A nanobody against a glyoxalase-family protein: reading an interface one mutation at a time

The residue to notice first on this target is a tryptophan. It sits in a loop beside an arginine, at the edge of a patch where strands offer mostly oily side chains and the surrounding loops offer charged, polar and aromatic ones. The target is a glyoxalase/fosfomycin resistance/dioxygenase domain-containing protein from Lewinellaceae, and the binder is a nanobody, a single antibody domain that reaches its target mainly through three loops, CDR1, CDR2 and CDR3. All structures here, and every gain, loss or tie, are computed estimates, not measurements.

Target sequence: MTESTINPAMATRWIEIPVSDFDRGKQFYEQVFQTDIEVIELGDLRMGTFKDSSVAICHHPQFYFPAKEGMIVYFKAAEDMEAMQNRVVAAGGEILIPWRVISPEQGSMALFLDSEGNRVGVRS

Starting nanobody: QVQLVESGGGLVQAGASLRLSCAASGSISDNDIIYMGWYRQAPGKQRELVAAILNGFDNINYADSVKGRFTISRDRAKNMVYLQMNSLKPEDTAVYYCNFLYILDGRLRLSWGQGTQVTVSS

Residues were numbered sequentially along each chain. On the target, the tryptophan is Trp14 and its neighbor is Arg13. Ile40, Leu42, Leu45, Met47 and Thr49 lie in strands, while Asp52, Ser54, His60, Phe63 and Tyr64 lie in loops. In the starting model, the binder set CDR1 and CDR3 over the strands and CDR2 against Leu45, His60 and Phe63. This design was the first incumbent, and each variant below was compared with the incumbent of its moment.

The first variant changed tyrosine 35 to glutamate in CDR1. The mutation was likely, relative to the incumbent, detrimental to binding the target. Tyr35 had rested against the target's Leu42 and Leu45, and the model found no reliable placement for the glutamate. A probable reason is that a negative charge gains nothing from two leucines. The incumbent stayed.

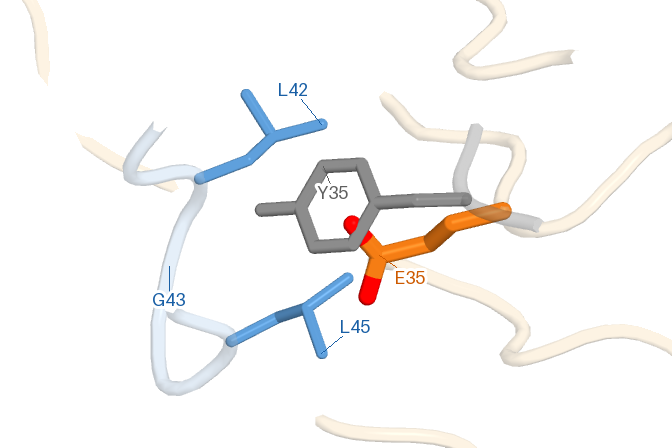
Tyrosine 35 to glutamate, with the old side chain in gray, the new one in orange and the target's Leu42, Gly43 and Leu45 in blue. The close-ups each come from a single predicted structure, whose polar contacts are dashed; the text goes by what most predictions agree on, which may be fewer bonds.

The second variant paired aspartate 32 to lysine in CDR1 with leucine 54 to glutamate in CDR2. In terms of binding the target, the pair presumably made the binder far inferior to the incumbent. Asp32 had formed a salt bridge with the target's Arg13, and Leu54 had nestled among Leu45, His60 and Phe63; neither replacement was placed with confidence. Lysine probably repelled Arg13, but the two effects could not be separated. The incumbent was kept.

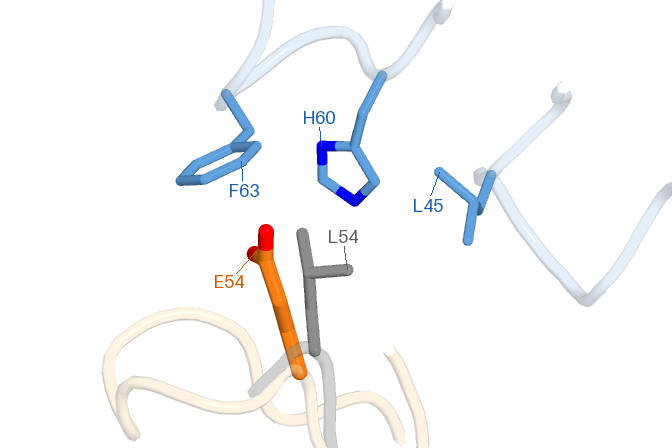
Leucine 54 to glutamate, laid onto the earlier design's pose, near the target's Leu45, His60 and Phe63.

The third variant combined leucine 54 to glutamate with asparagine 59 to leucine, both in CDR2. When the pair was modeled, the complex with the target was strongly destabilized. Leu54 again lost its packing, while Asn59 had only grazed His60, Gln62 and Phe63 to begin with. Neither new side chain settled dependably. A charge in an oily contact is a plausible cause, though the pair did not isolate it. Nothing was carried forward.

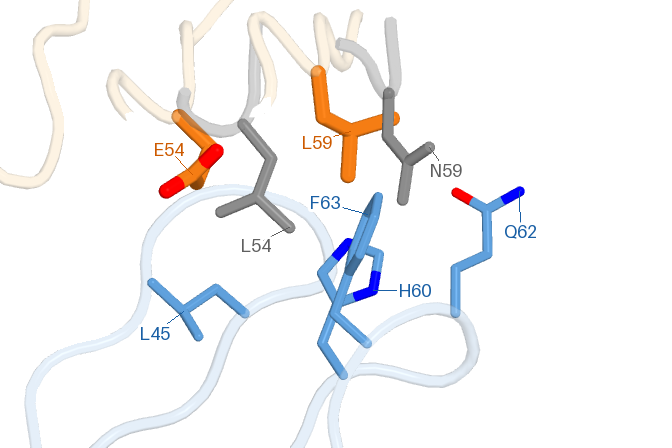
Leucine 54 to glutamate and asparagine 59 to leucine, near the target's Leu45, His60, Gln62 and Phe63.

The fourth variant changed isoleucine 103 to aspartate in CDR3. The mutation was likely, relative to the incumbent, detrimental to binding the target. Ile103 had lain against Trp14, and the aspartate had no trustworthy position. The loss probably reflects the exchange of an oily side chain for a charged one beside a large aromatic ring. The incumbent remained in place.

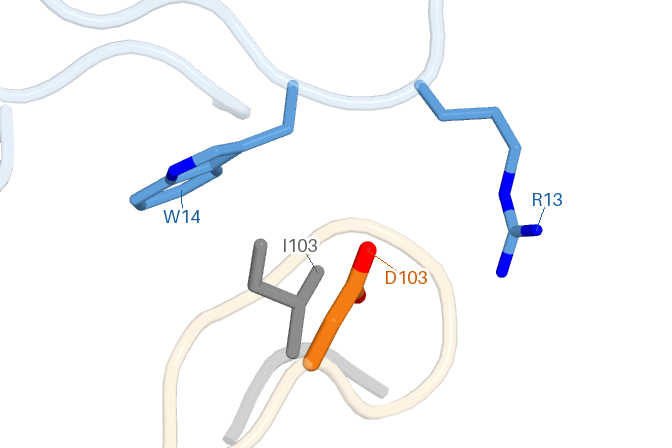
Isoleucine 103 to aspartate, laid onto the earlier design's pose, near the target's Arg13 and Trp14.

The fifth variant returned to CDR2 with leucine 54 to histidine alone. In terms of binding the target, this mutation presumably made the binder far inferior to the incumbent. The leucine's packing on Leu45, His60 and Phe63 had no dependable counterpart in the new model. Histidine is more polar than leucine, which may suit this oily contact poorly. The incumbent was unchanged.

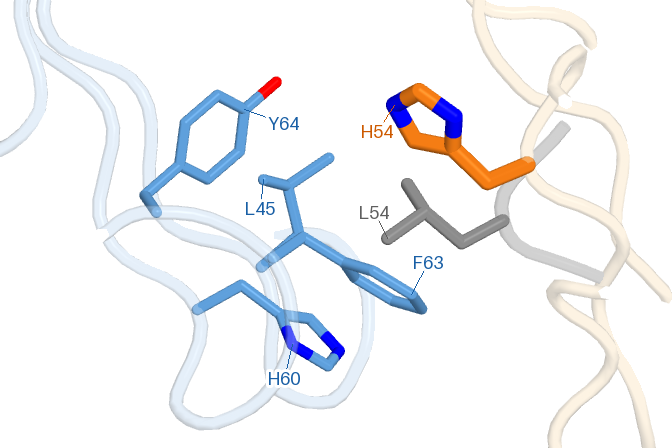
Leucine 54 to histidine, near the target's Leu45, His60, Phe63 and Tyr64.

The sixth variant put a larger side chain at the same place, leucine 54 to tryptophan. When this mutation was modeled, the complex with the target was destabilized, by a plain margin. The same three target residues were at stake, and again the new side chain could not be placed with assurance. Tryptophan is oily enough, so its size may have been the difficulty. The incumbent still held leucine.

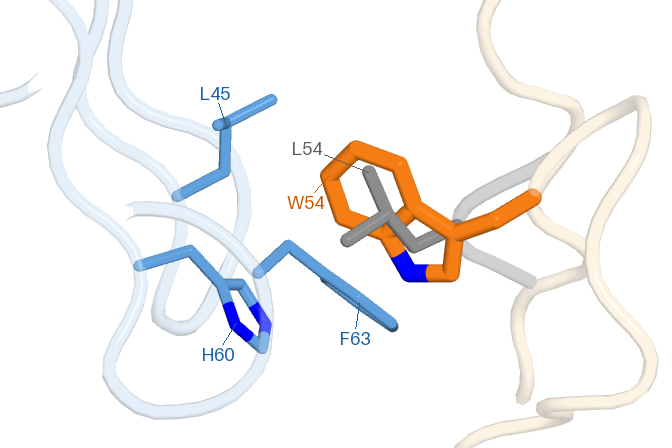
Leucine 54 to tryptophan, near the target's Leu45, His60 and Phe63.

The seventh variant joined glycine 56 to arginine in CDR2 with arginine 107 to lysine in CDR3. The pair was likely, relative to the incumbent, highly beneficial for binding the target. Gly56 had made no lasting contact; Arg56 formed a salt bridge with the target's Glu16 and a hydrogen bond with Tyr64. Lys107 left the old packing on Asp52 and only brushed Trp14 and Ser53, while the binder's Phe57 now also met Tyr64. The new pairing of opposite charges may explain much of the gain, but the mutations were made together. Both were carried forward.

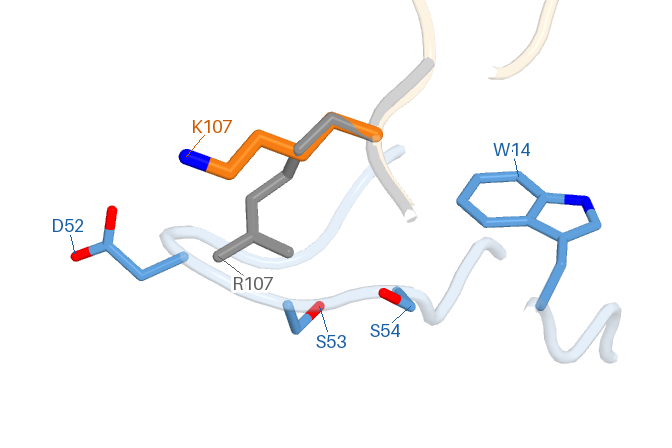
Arginine 107 to lysine, near the target's Trp14, Asp52, Ser53 and Ser54.

The eighth variant combined phenylalanine 57 to tyrosine in CDR2 with leucine 110 to isoleucine in CDR3. In terms of binding the target, the pair presumably made the binder far inferior to the incumbent. Phe57 had packed against Phe63 and Tyr64, and Leu110 against Ile40 and Leu42; both replacements were left without a credible pose. These are modest changes in chemistry, and the contacts do not show why the predicted cost was so large or which mutation caused it. The incumbent stood.

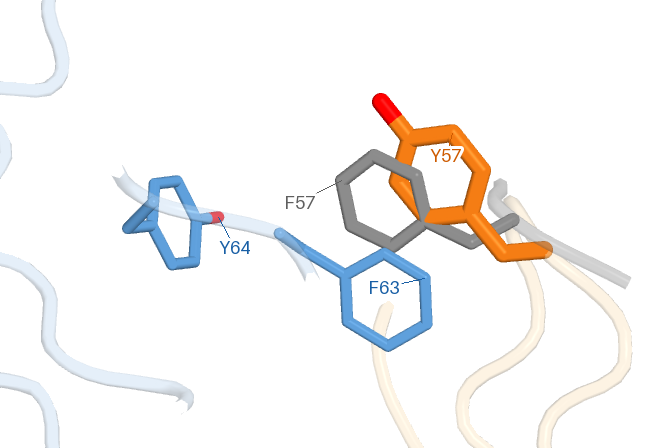
Phenylalanine 57 to tyrosine, near the target's Phe63 and Tyr64.

The ninth variant changed asparagine 59 to histidine in CDR2. When this mutation was modeled, the complex with the target was stabilized. Both the old and new side chains rested on Phe63, so the list of contacts barely distinguishes them. Histidine's aromatic ring may simply be a better partner for phenylalanine. The mutation was kept, and the incumbent now carried His59.

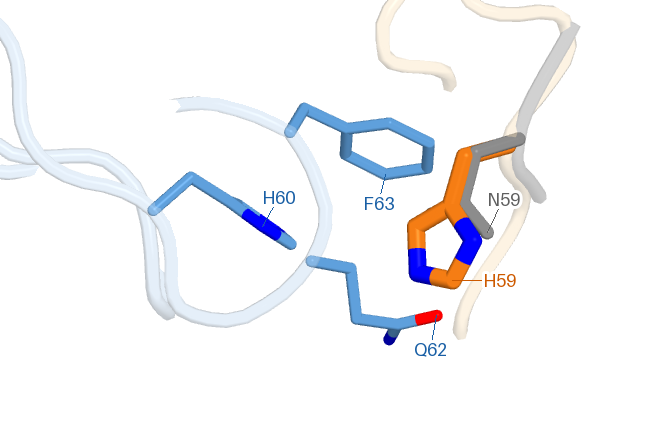
Asparagine 59 to histidine, near the target's His60, Gln62 and Phe63.

The tenth variant changed aspartate 32 to asparagine in CDR1. The mutation was likely, relative to the incumbent, roughly neutral for binding the target. The salt bridge with Arg13 disappeared, as expected when the negative charge is removed, and Asn32 found no lasting contact in its place. The contacts do not explain why this loss cost so little. With no clear gain, the incumbent kept its aspartate.

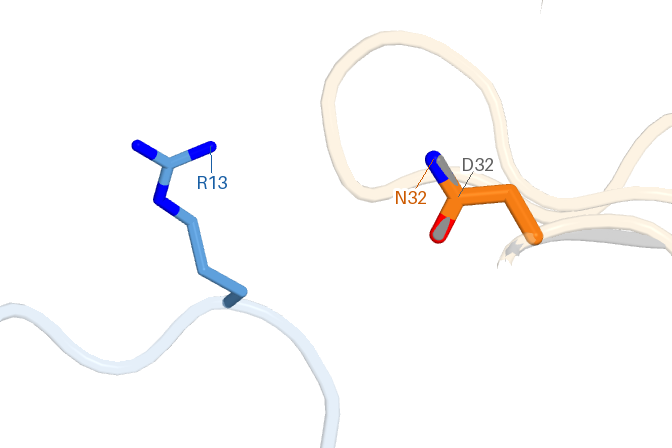
Aspartate 32 to asparagine, near the target's Arg13.

The eleventh variant changed tyrosine 35 to tryptophan in CDR1. In terms of binding the target, this mutation presumably made the binder superior to the incumbent. Tyr35 had packed on Leu42 and Leu45; Trp35 packed on Leu42 and Gly43. The larger aromatic surface probably suited this oily stretch of strand. Trp35 was carried forward.

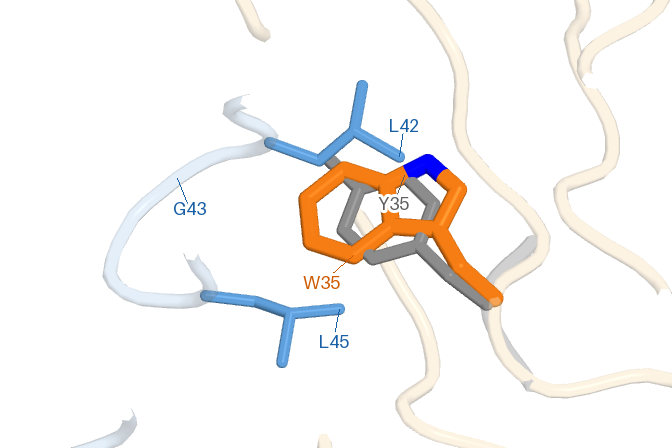
Tyrosine 35 to tryptophan, near the target's Leu42, Gly43 and Leu45.

The twelfth variant changed leucine 108 to lysine in CDR3. When this mutation was modeled, the complex with the target was strongly destabilized. Leu108 had sat among Trp14, Ile40, Met47 and Thr49. Lys108 kept Met47 and Thr49, added Ala56, and lost the other two, while the hydrogen bond from Gly106's backbone to Ser54 also vanished. A charged side chain was probably a poor fit for so oily a pocket. The incumbent kept leucine.

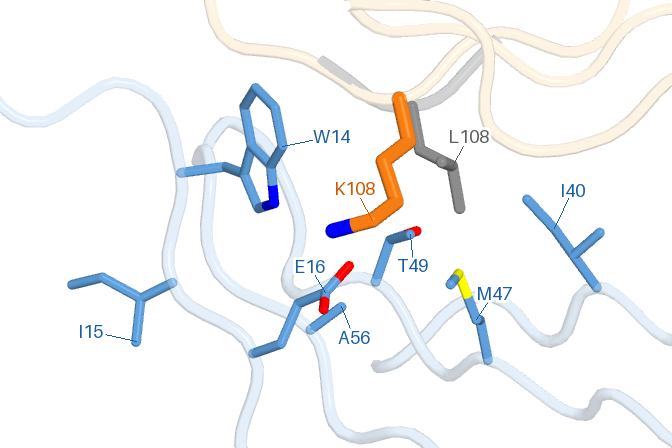
Leucine 108 to lysine, near the target's Trp14, Ile15, Glu16, Ile40, Met47, Thr49 and Ala56.

The thirteenth variant changed arginine 56 to glutamine in CDR2. The mutation was likely, relative to the incumbent, detrimental to binding the target. Arg56 had held Glu16 through a salt bridge and Tyr64 through a hydrogen bond; Gln56 made only slight contact with either. Glutamine has no charge to offer Glu16, which probably accounts for the loss. Arg56 stayed in the incumbent.

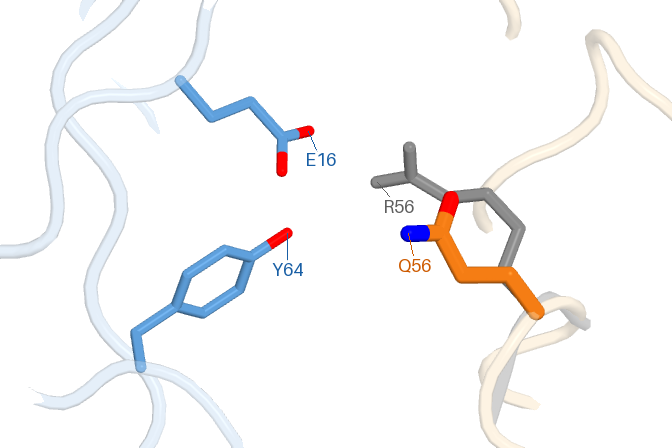
Arginine 56 to glutamine, near the target's Glu16 and Tyr64.

The fourteenth variant paired aspartate 32 to glutamine in CDR1 with histidine 59 to glutamine in CDR2. In terms of binding the target, the pair presumably made the binder inferior to the incumbent. Gln32 lost the salt bridge with Arg13. Gln59 kept its packing on Phe63 and even gained hydrogen bonds with His60 and Gln62. Loss of the aromatic ring at position 59 may have mattered, but the pair leaves that open. Neither mutation was adopted.

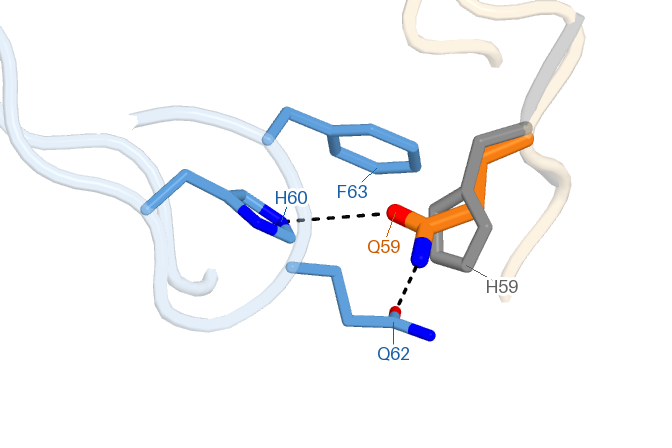
Histidine 59 to glutamine, near the target's His60, Gln62 and Phe63.

The fifteenth variant combined serine 29 to tyrosine in CDR1 with glycine 106 to serine in CDR3. When the pair was modeled, the complex with the target was essentially unaffected. Position 29 had no lasting target contact before or after. At position 106, a hydrogen bond from the binder's backbone to Ser54 gave way to one from the serine side chain to the backbone of Arg13. One polar contact replacing another may explain the near tie. The incumbent was retained.

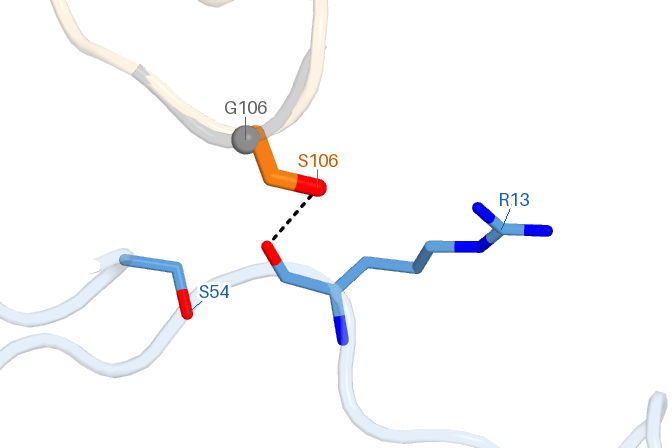
Glycine 106 to serine, near the target's Arg13 and Ser54.

The sixteenth variant joined phenylalanine 57 to leucine in CDR2 with lysine 107 to glutamate in CDR3. The pair was likely, relative to the incumbent, highly detrimental to binding the target. Phe57 had packed on Phe63 and Tyr64; Leu57 met Gln62 and Phe63 instead. Lys107, which had come to form a salt bridge with Asp52, became a glutamate facing that same negative charge. Trp35 gained Leu45, but His59 lost Phe63. Repulsion at Asp52 probably contributed, in a share the pair cannot reveal. The incumbent was not replaced.

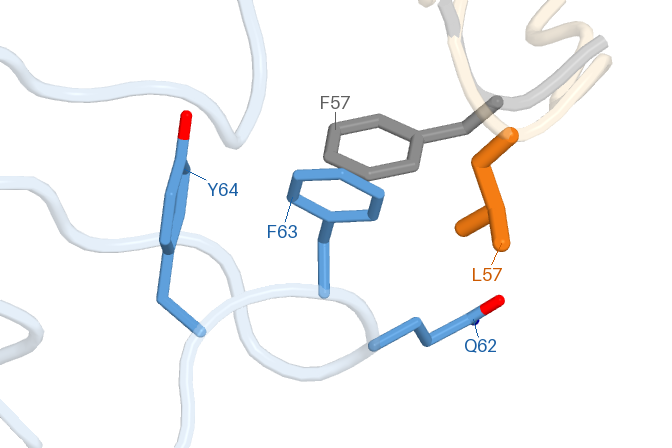
Phenylalanine 57 to leucine, near the target's Gln62, Phe63 and Tyr64.

That left the incumbent from the eleventh variant as the best design overall, predicted to be far better than the starting nanobody. It differed from the start by Trp35, Arg56, His59 and Lys107.

Final nanobody: QVQLVESGGGLVQAGASLRLSCAASGSISDNDIIWMGWYRQAPGKQRELVAAILNRFDHINYADSVKGRFTISRDRAKNMVYLQMNSLKPEDTAVYYCNFLYILDGKLRLSWGQGTQVTVSS

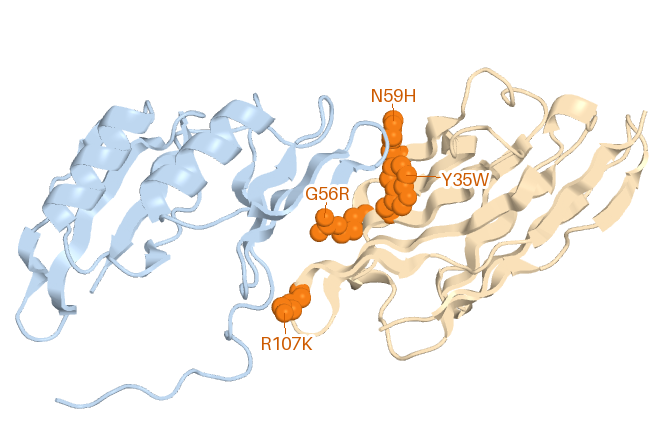
The whole final complex, with the target in pale blue, the binder in pale orange and the side chains that differ from the start as orange spheres.

What did the predictions favor against this target? Over the strands, they favored oily side chains: leucine at 108, where lysine was costly, and a broad aromatic at 35, where tryptophan outdid tyrosine and glutamate fell behind. Beside Trp14, isoleucine 103 was preferred to aspartate. Leucine 54 appeared to need both its oiliness and its moderate size, since histidine and tryptophan each did worse alone, and glutamate appeared only in losing pairs.

Around the loops, charge had to match. Arginine 56 suited Glu16, and its replacement by glutamine alone supported that reading. Lysine 107 sat well opposite Asp52, and a glutamate there is best avoided, though it was tested only alongside another mutation. Aspartate 32 paired with Arg13, yet asparagine did about as well, so that salt bridge seemed dispensable. Histidine was favored over asparagine at 59, against Phe63. Phenylalanine 57 is best left alone, with some doubt, because both of its replacements were tried in pairs. The general lesson is to keep charges out of the oily center and place them at the rim, opposite a partner of the other sign.